A helical minibinder for thioredoxin

The starting design is a helical minibinder of 65 residues that lays its first and third helices against thioredoxin.

Thioredoxin target: MTTTHSIPVVDDDHFTAEVLEAERPVLVDFTAAWCPPCRMMKPVLEELAAERDDLAIVQVDVEDSTITAARYGVLSMPTFILFRGGAPVTQLVGARPKRRLERELDAVL

Starting binder: DQEMLAERVMRLLMKIYKRFKNKPKGKKLIESIEKDIAFIETGGYTVEDLKKILQENAALAEEAQ

A model of the two together, with the target as the first chain:
Amino acid sequence: MTTTHSIPVVDDDHFTAEVLEAERPVLVDFTAAWCPPCRMMKPVLEELAAERDDLAIVQVDVEDSTITAARYGVLSMPTFILFRGGAPVTQLVGARPKRRLERELDAVL
Amino acid sequence: DQEMLAERVMRLLMKIYKRFKNKPKGKKLIESIEKDIAFIETGGYTVEDLKKILQENAALAEEAQ
């Protein structure tokens, strides 16, 4: 049995409601299936989602959610954007170890 | 590297193009995408041009939805 939390995937139609209008900060993982570093990050995000209540975590597939990816100028994957109050507050490009991602998030939360 | 980014941008623009090409509200977006692809094909773009192209066409697509 899995003990990990599934990370919801948010598409163009739901991005505003699920990310921009969310009550909590939302960490968005802009990802692609063809992206090996992106796959490495999924278990990291699942651990964070299981451990923290101070943010929500979602994924946006840049091949399926092309308008959202274009809106934020995402050209490299993975790209993590933390949204708060409907606005991006930090952007982190590239895969990174869990401890580093945690420190970067804690610095702005 | 810059050529790979341009290929990604063109692929994204083509996905948006196909989604909107037969939509009545999509005419302005389609014209914008056609112009931007032609510009990218000249080879005279910067990375900043590519990001701006994506963001401006995304804004037009949001208006066309």

The site centres on the target helix running from Thr66 to Tyr72 and the loops at either end. From binder helix 1, Leu12 rests on target Thr66 and Phe20 on target Ile67. Binder Arg8 hydrogen bonds to the target backbone at Leu75, while Lys15 and Arg19 form salt bridges with target Glu63 and Asp12. From binder helix 3, Lys51, Leu54 and Ala58 cover target Leu75, Ala70 and Arg71, and binder Gln55 and Glu62 make polar contacts with that arginine.

Nothing here has been tested at the bench: the structures and all effects on binding are computed. Each mutant is built on the current lead, initially the starting design, and compared with it.

1. E34K gives a far poorer predicted binder. Glu34 sits on binder helix 2 and has no lasting contact with the target, yet the mutant cannot be placed reliably on thioredoxin. The contacts do not explain this. Reversing a charge might disturb the binder's own helices or its overall electrostatics.

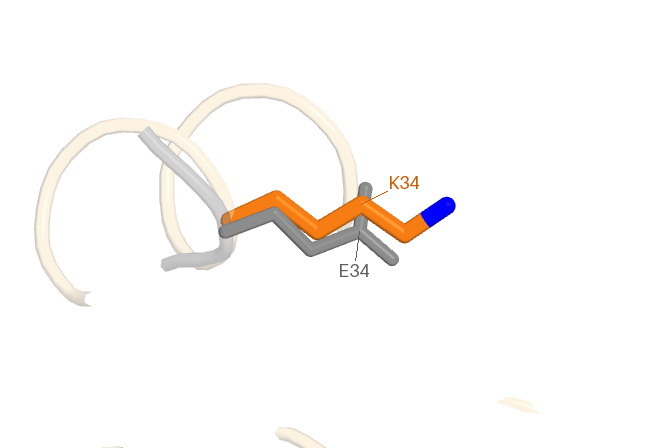
E34K is overlaid on the earlier pose, with the old side chain gray and the new one orange; target residues, blue in close-ups, are too distant to appear here. Throughout, dashed lines are the polar contacts of just the one model drawn; the text counts only contacts that most of the models share.

2. I16T with E62D underperforms in silico. In the current lead, Ile16 on helix 1 grazes target Thr66 and Ala70, while Glu62 on helix 3 lies against target Ile67 and pairs with Arg71. The mutant has no well-defined binding mode. Threonine is more polar than isoleucine and aspartate has less reach than glutamate, so either could be responsible.

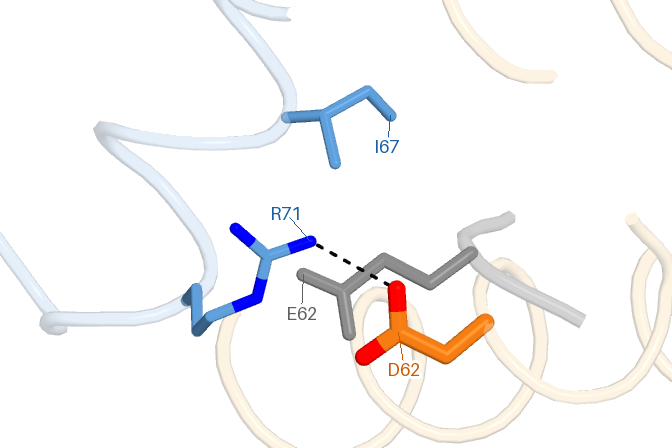
E62D is shown beside target Ile67 and Arg71.

3. E41K is predicted to be very harmful. Glu41 is another helix 2 residue without a persistent target partner, and again the modelled complex becomes uncertain. No direct contact accounts for the loss, although the parallel with E34K suggests that the acidic residues of this helix matter indirectly.

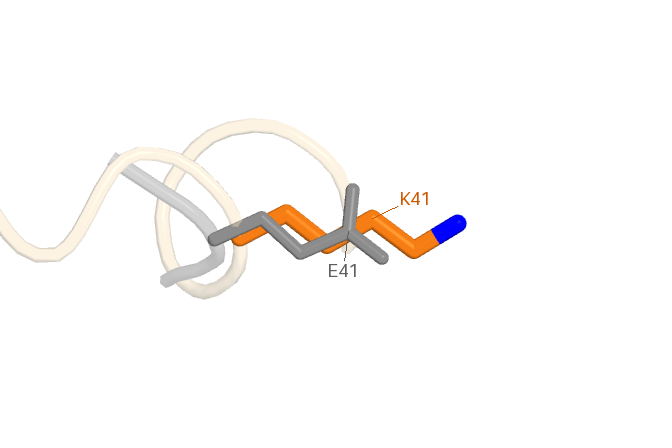
E41K is overlaid on the earlier pose, with no target residue near enough to draw.

4. K15P leaves predicted affinity about the same and is not carried forward. Lys15 on helix 1 engages target Glu63 through a salt bridge and a hydrogen bond to its backbone. Proline gives up both but still touches target Thr66. Binder Leu12 gains target Ala69, and binder Ile16 settles against Thr66 and Ile67 as Phe20 lets go. This repacking may offset the lost bonds and the strain that proline usually brings to a helix.

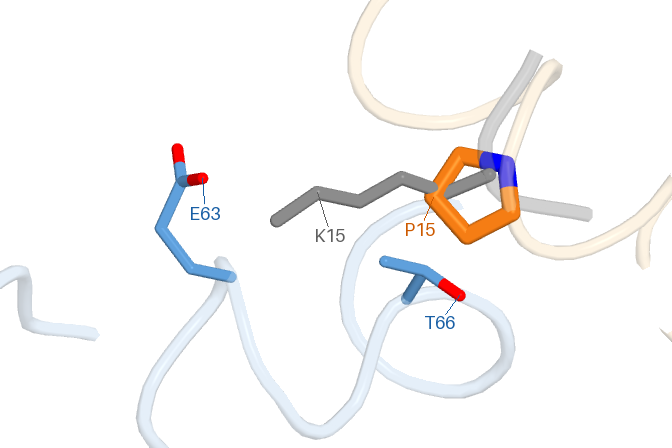
K15P is shown with target Glu63 and Thr66.

5. With A58Q, predicted affinity is much lower. The methyl group of Ala58 on helix 3 fits against target Ala70 and Arg71, whereas the glutamine mutant finds no convincing position on the target. The two helices probably approach too closely here to admit a longer side chain.

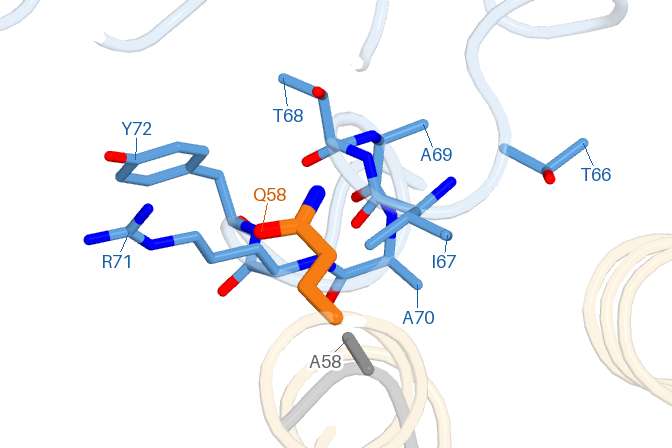
A58Q is overlaid on the earlier pose, alongside target residues Thr66 through Tyr72.

6. L12M outperforms the starting design in silico by a wide margin and becomes the current lead. Leu12 on helix 1 packs only against target Thr66, but methionine extends to Ala69 and Ala70 as well. Binder Ile16 also closes onto Thr66. A flexible, unbranched side chain seems better able to follow the shallow nonpolar surface that these small target residues create.

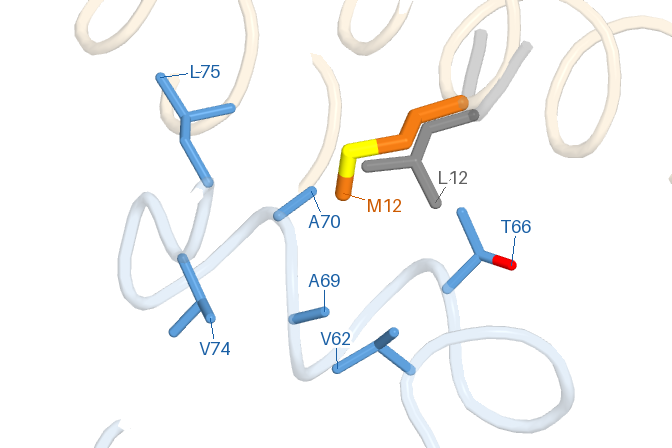
L12M is shown among target Val62, Thr66, Ala69, Ala70, Val74 and Leu75.

7. L5V and V47E together make a better predicted binder, and both are kept. On helix 1, valine preserves the contact that Leu5 makes with target Leu75. On helix 3, Val47 has no regular partner, but glutamate reaches the same Leu75, presumably with its methylene groups, while binder Leu54 loses touch with it. The packing around this target leucine is rearranged, and neither mutation can be credited alone.

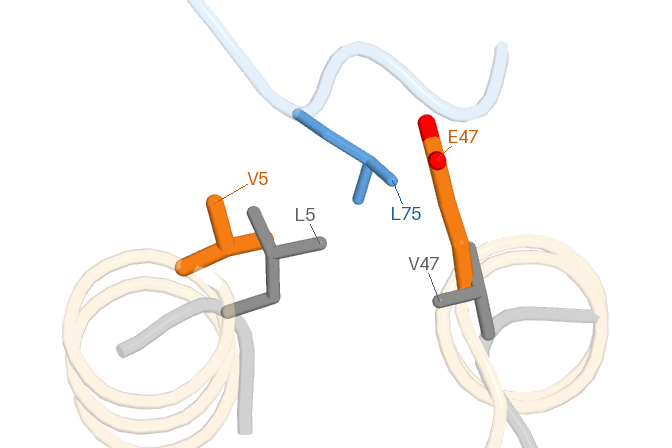
L5V and V47E are shown with target Leu75.

8. L54H underperforms badly in silico. Leu54 on helix 3 lies over target Ala70 and Gly73, and with histidine there the binder's placement is no longer dependable. Alanine and glycine offer no side chain for an imidazole to hydrogen bond with, so a rigid, polar ring is probably a poor substitute for an aliphatic group.

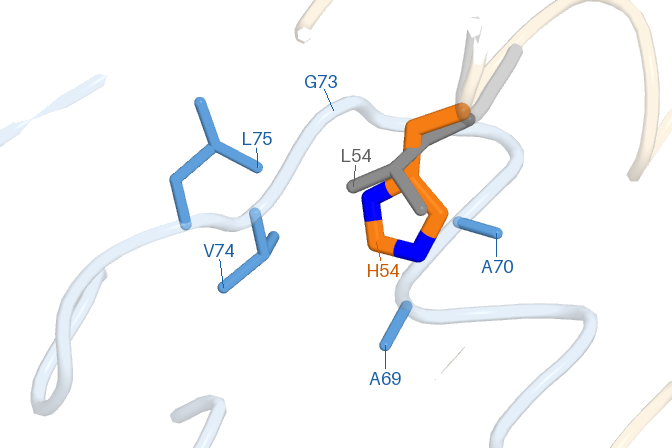
L54H is shown with target Ala69, Ala70, Gly73, Val74 and Leu75.

9. R8K lowers predicted affinity sharply. Arg8 on helix 1 hydrogen bonds to the backbone of target Leu75 and leans on Met77; lysine keeps the bond but not the packing. Around target Leu75, binder Val5 and Glu47 give way to Val9 and Leu54. Keeping the charge and the hydrogen bond is evidently not enough, though these shifts do not readily explain so large a drop.

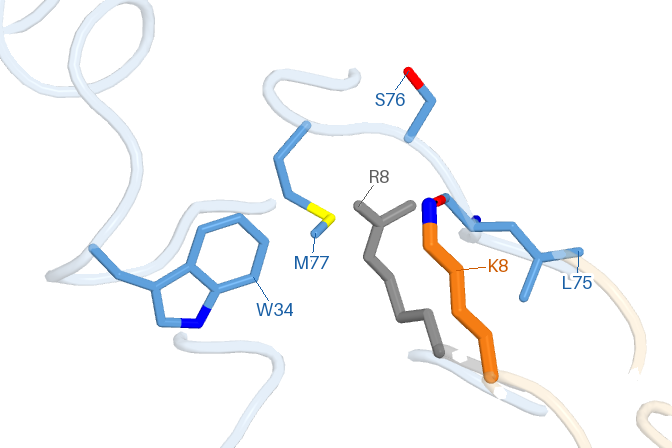
R8K is shown with target Trp34, Leu75, Ser76 and Met77.

10. K51V is predicted to be harmless but brings no gain, so the current lead keeps its lysine. Either side chain at this helix 3 position rests against target Leu75. The contact appears to depend on aliphatic carbon, which both supply, more than on the positive charge.

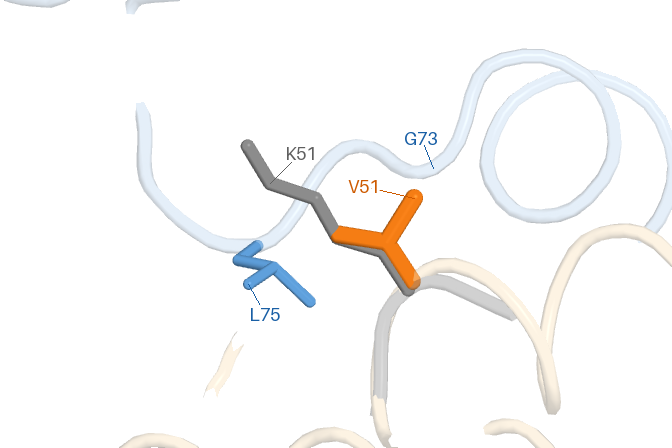
K51V is shown next to target Gly73 and Leu75.

11. Combining M12I with I16F yields a poorer predicted binder. On helix 1, isoleucine loses the hold that Met12 has on target Thr66, Ala69 and Ala70, while phenylalanine extends position 16 from Thr66 to Ile67 and Ala70. The salt bridge from binder Arg19 to target Asp12 disappears, as does the contact of binder Phe20 with Ile67. The ring's extra coverage may not repay these losses, but the two mutations cannot be judged separately.

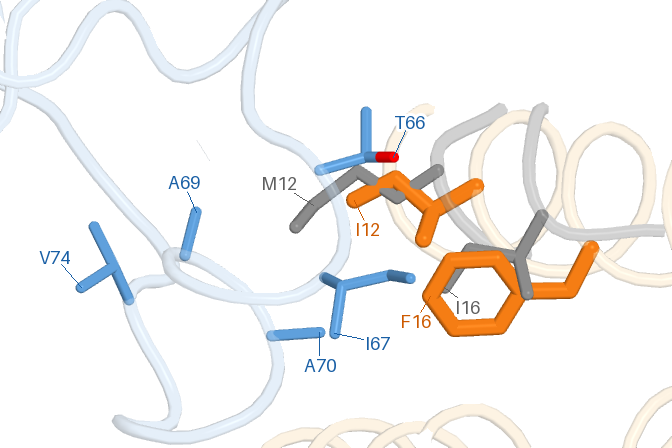
I16F and M12I are shown with target Thr66, Ile67, Ala69, Ala70 and Val74.

12. R8T performs about as well as the current lead in silico and is not retained. Threonine only brushes target Trp34, Leu75 and Met77, giving up the arginine's hydrogen bond and packing. New contacts elsewhere, including binder Arg11 against target Trp34, may compensate. Position 8 therefore seems not to require a positive charge, and loss of Met77 packing alone cannot explain the lysine result.

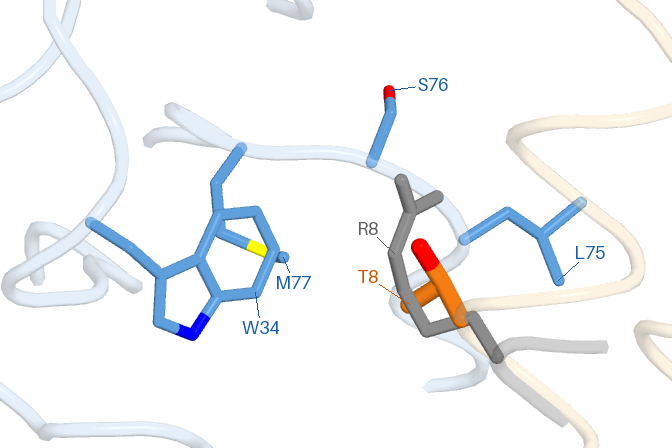
R8T is shown with target Trp34, Leu75, Ser76 and Met77.

13. Predicted affinity is higher with R8Y, which joins the current lead. Tyrosine keeps the arginine's contact with target Met77, adds Val62, and hydrogen bonds to the target backbone at Val74 instead of Leu75. Binder Met12 also shifts from target Ala69 and Ala70 to Val62. An aromatic ring tipped with a hydroxyl plausibly suits these loops, where nonpolar side chains lie beside accessible backbone.

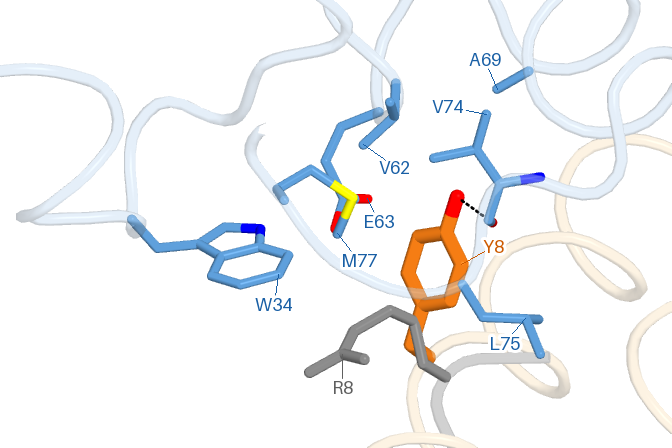
R8Y is shown among target Trp34, Val62, Glu63, Ala69, Val74, Leu75 and Met77.

14. A58Y is a much poorer predicted binder. Tyrosine retains the alanine's contacts with target Ala70 and Arg71, reaches Ile67, and even hydrogen bonds to Arg71. However, binder Glu62 loses its salt bridge to that arginine, and binder Met12 and Ile16 part from target Val62 and Thr66. As with glutamine, extra bulk here probably disturbs how the helices seat, whatever local contacts it adds.

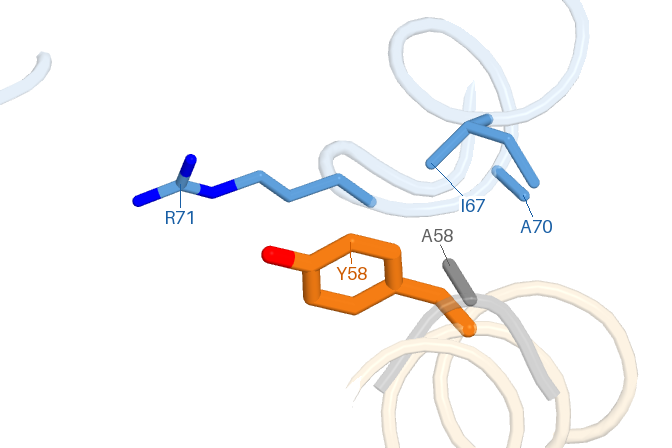
A58Y is shown against target Ile67, Ala70 and Arg71.

15. The pair V5F and L54W is predicted to be severely harmful. In the current lead, Val5 on helix 1 touches target Leu75 and Leu54 on helix 3 touches target Ala70. With both enlarged, no trustworthy arrangement of the complex emerges. Crowding is a likely cause, and trouble with a ring at position 54 would agree with L54H, but the phenylalanine may contribute too.

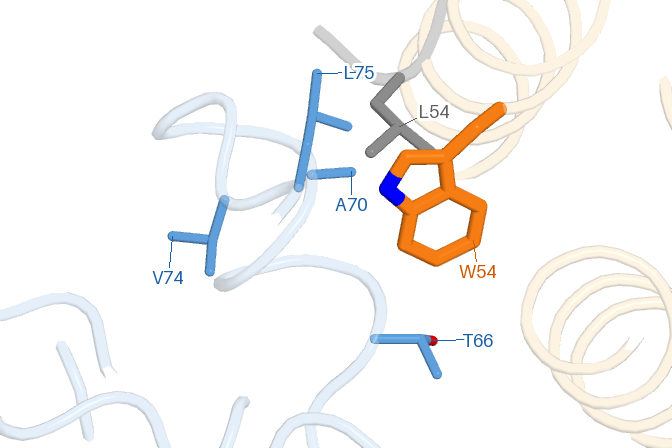
L54W is shown with target Thr66, Ala70, Val74 and Leu75.

16. K18E makes little difference to predicted affinity, and the current lead stands. Neither lysine nor glutamate at this helix 1 position makes sustained contact with the target. The side chain probably faces solvent, where either charge can be accommodated.

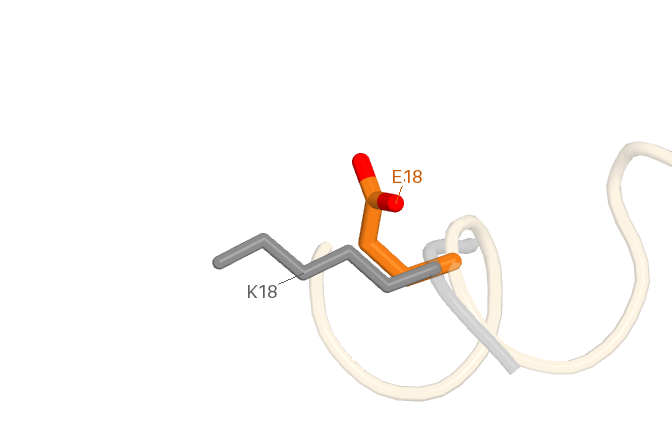
K18E is shown with no target residue close enough to draw.

The best design overall is mutant 13, which carries L5V, R8Y, L12M and V47E. It is a far better predicted binder than the start, and its interface is modelled with confidence.

Final binder: DQEMVAEYVMRMLMKIYKRFKNKPKGKKLIESIEKDIAFIETGGYTEEDLKKILQENAALAEEAQ

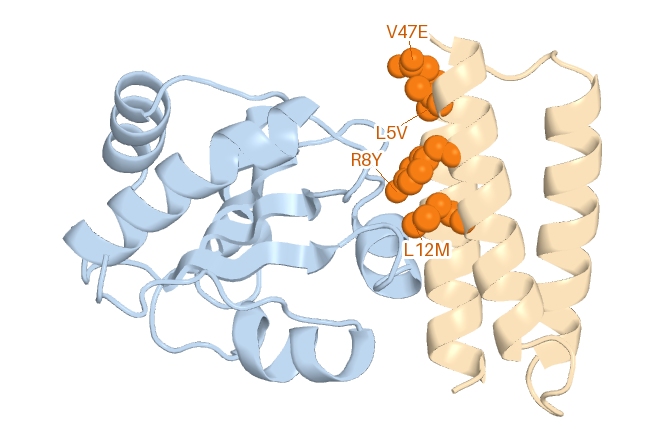
The final complex has the target in pale blue, the binder in pale orange and the side chains that differ from the start as orange spheres.

Against this face of thioredoxin, the predictions favor closely fitted nonpolar packing from binder helices 1 and 3. On helix 1, they prefer tyrosine at position 8, to cover target Val62 and Met77 and bond to the Val74 backbone, and flexible methionine at position 12, with Ile16 alongside on target Thr66 and Ile67. On helix 3, they favor aliphatic leucine at 54 and small alanine at 58, both over target Ala70. Target Leu75 is surrounded by binder Val5, Glu47, Leu50 and Lys51, where aliphatic carbon seems to be what counts, even within a charged side chain.

Polar contacts border this core. Binder Arg11 and Lys15 pair with target Glu63, Arg19 with target Asp12 and Glu62 with target Arg71, while binder Gln55 bonds to the target backbone at Ala70 and Arg71. Of these, the Lys15 bonds appear dispensable.

The predictions argue against bulk at binder position 58, histidine and perhaps other rings at 54, lysine at 8, and lysine in place of Glu34 or Glu41, even though those two lie outside the interface. Added contacts seem to raise predicted affinity only when the rest of the binder can still sit comfortably on the target.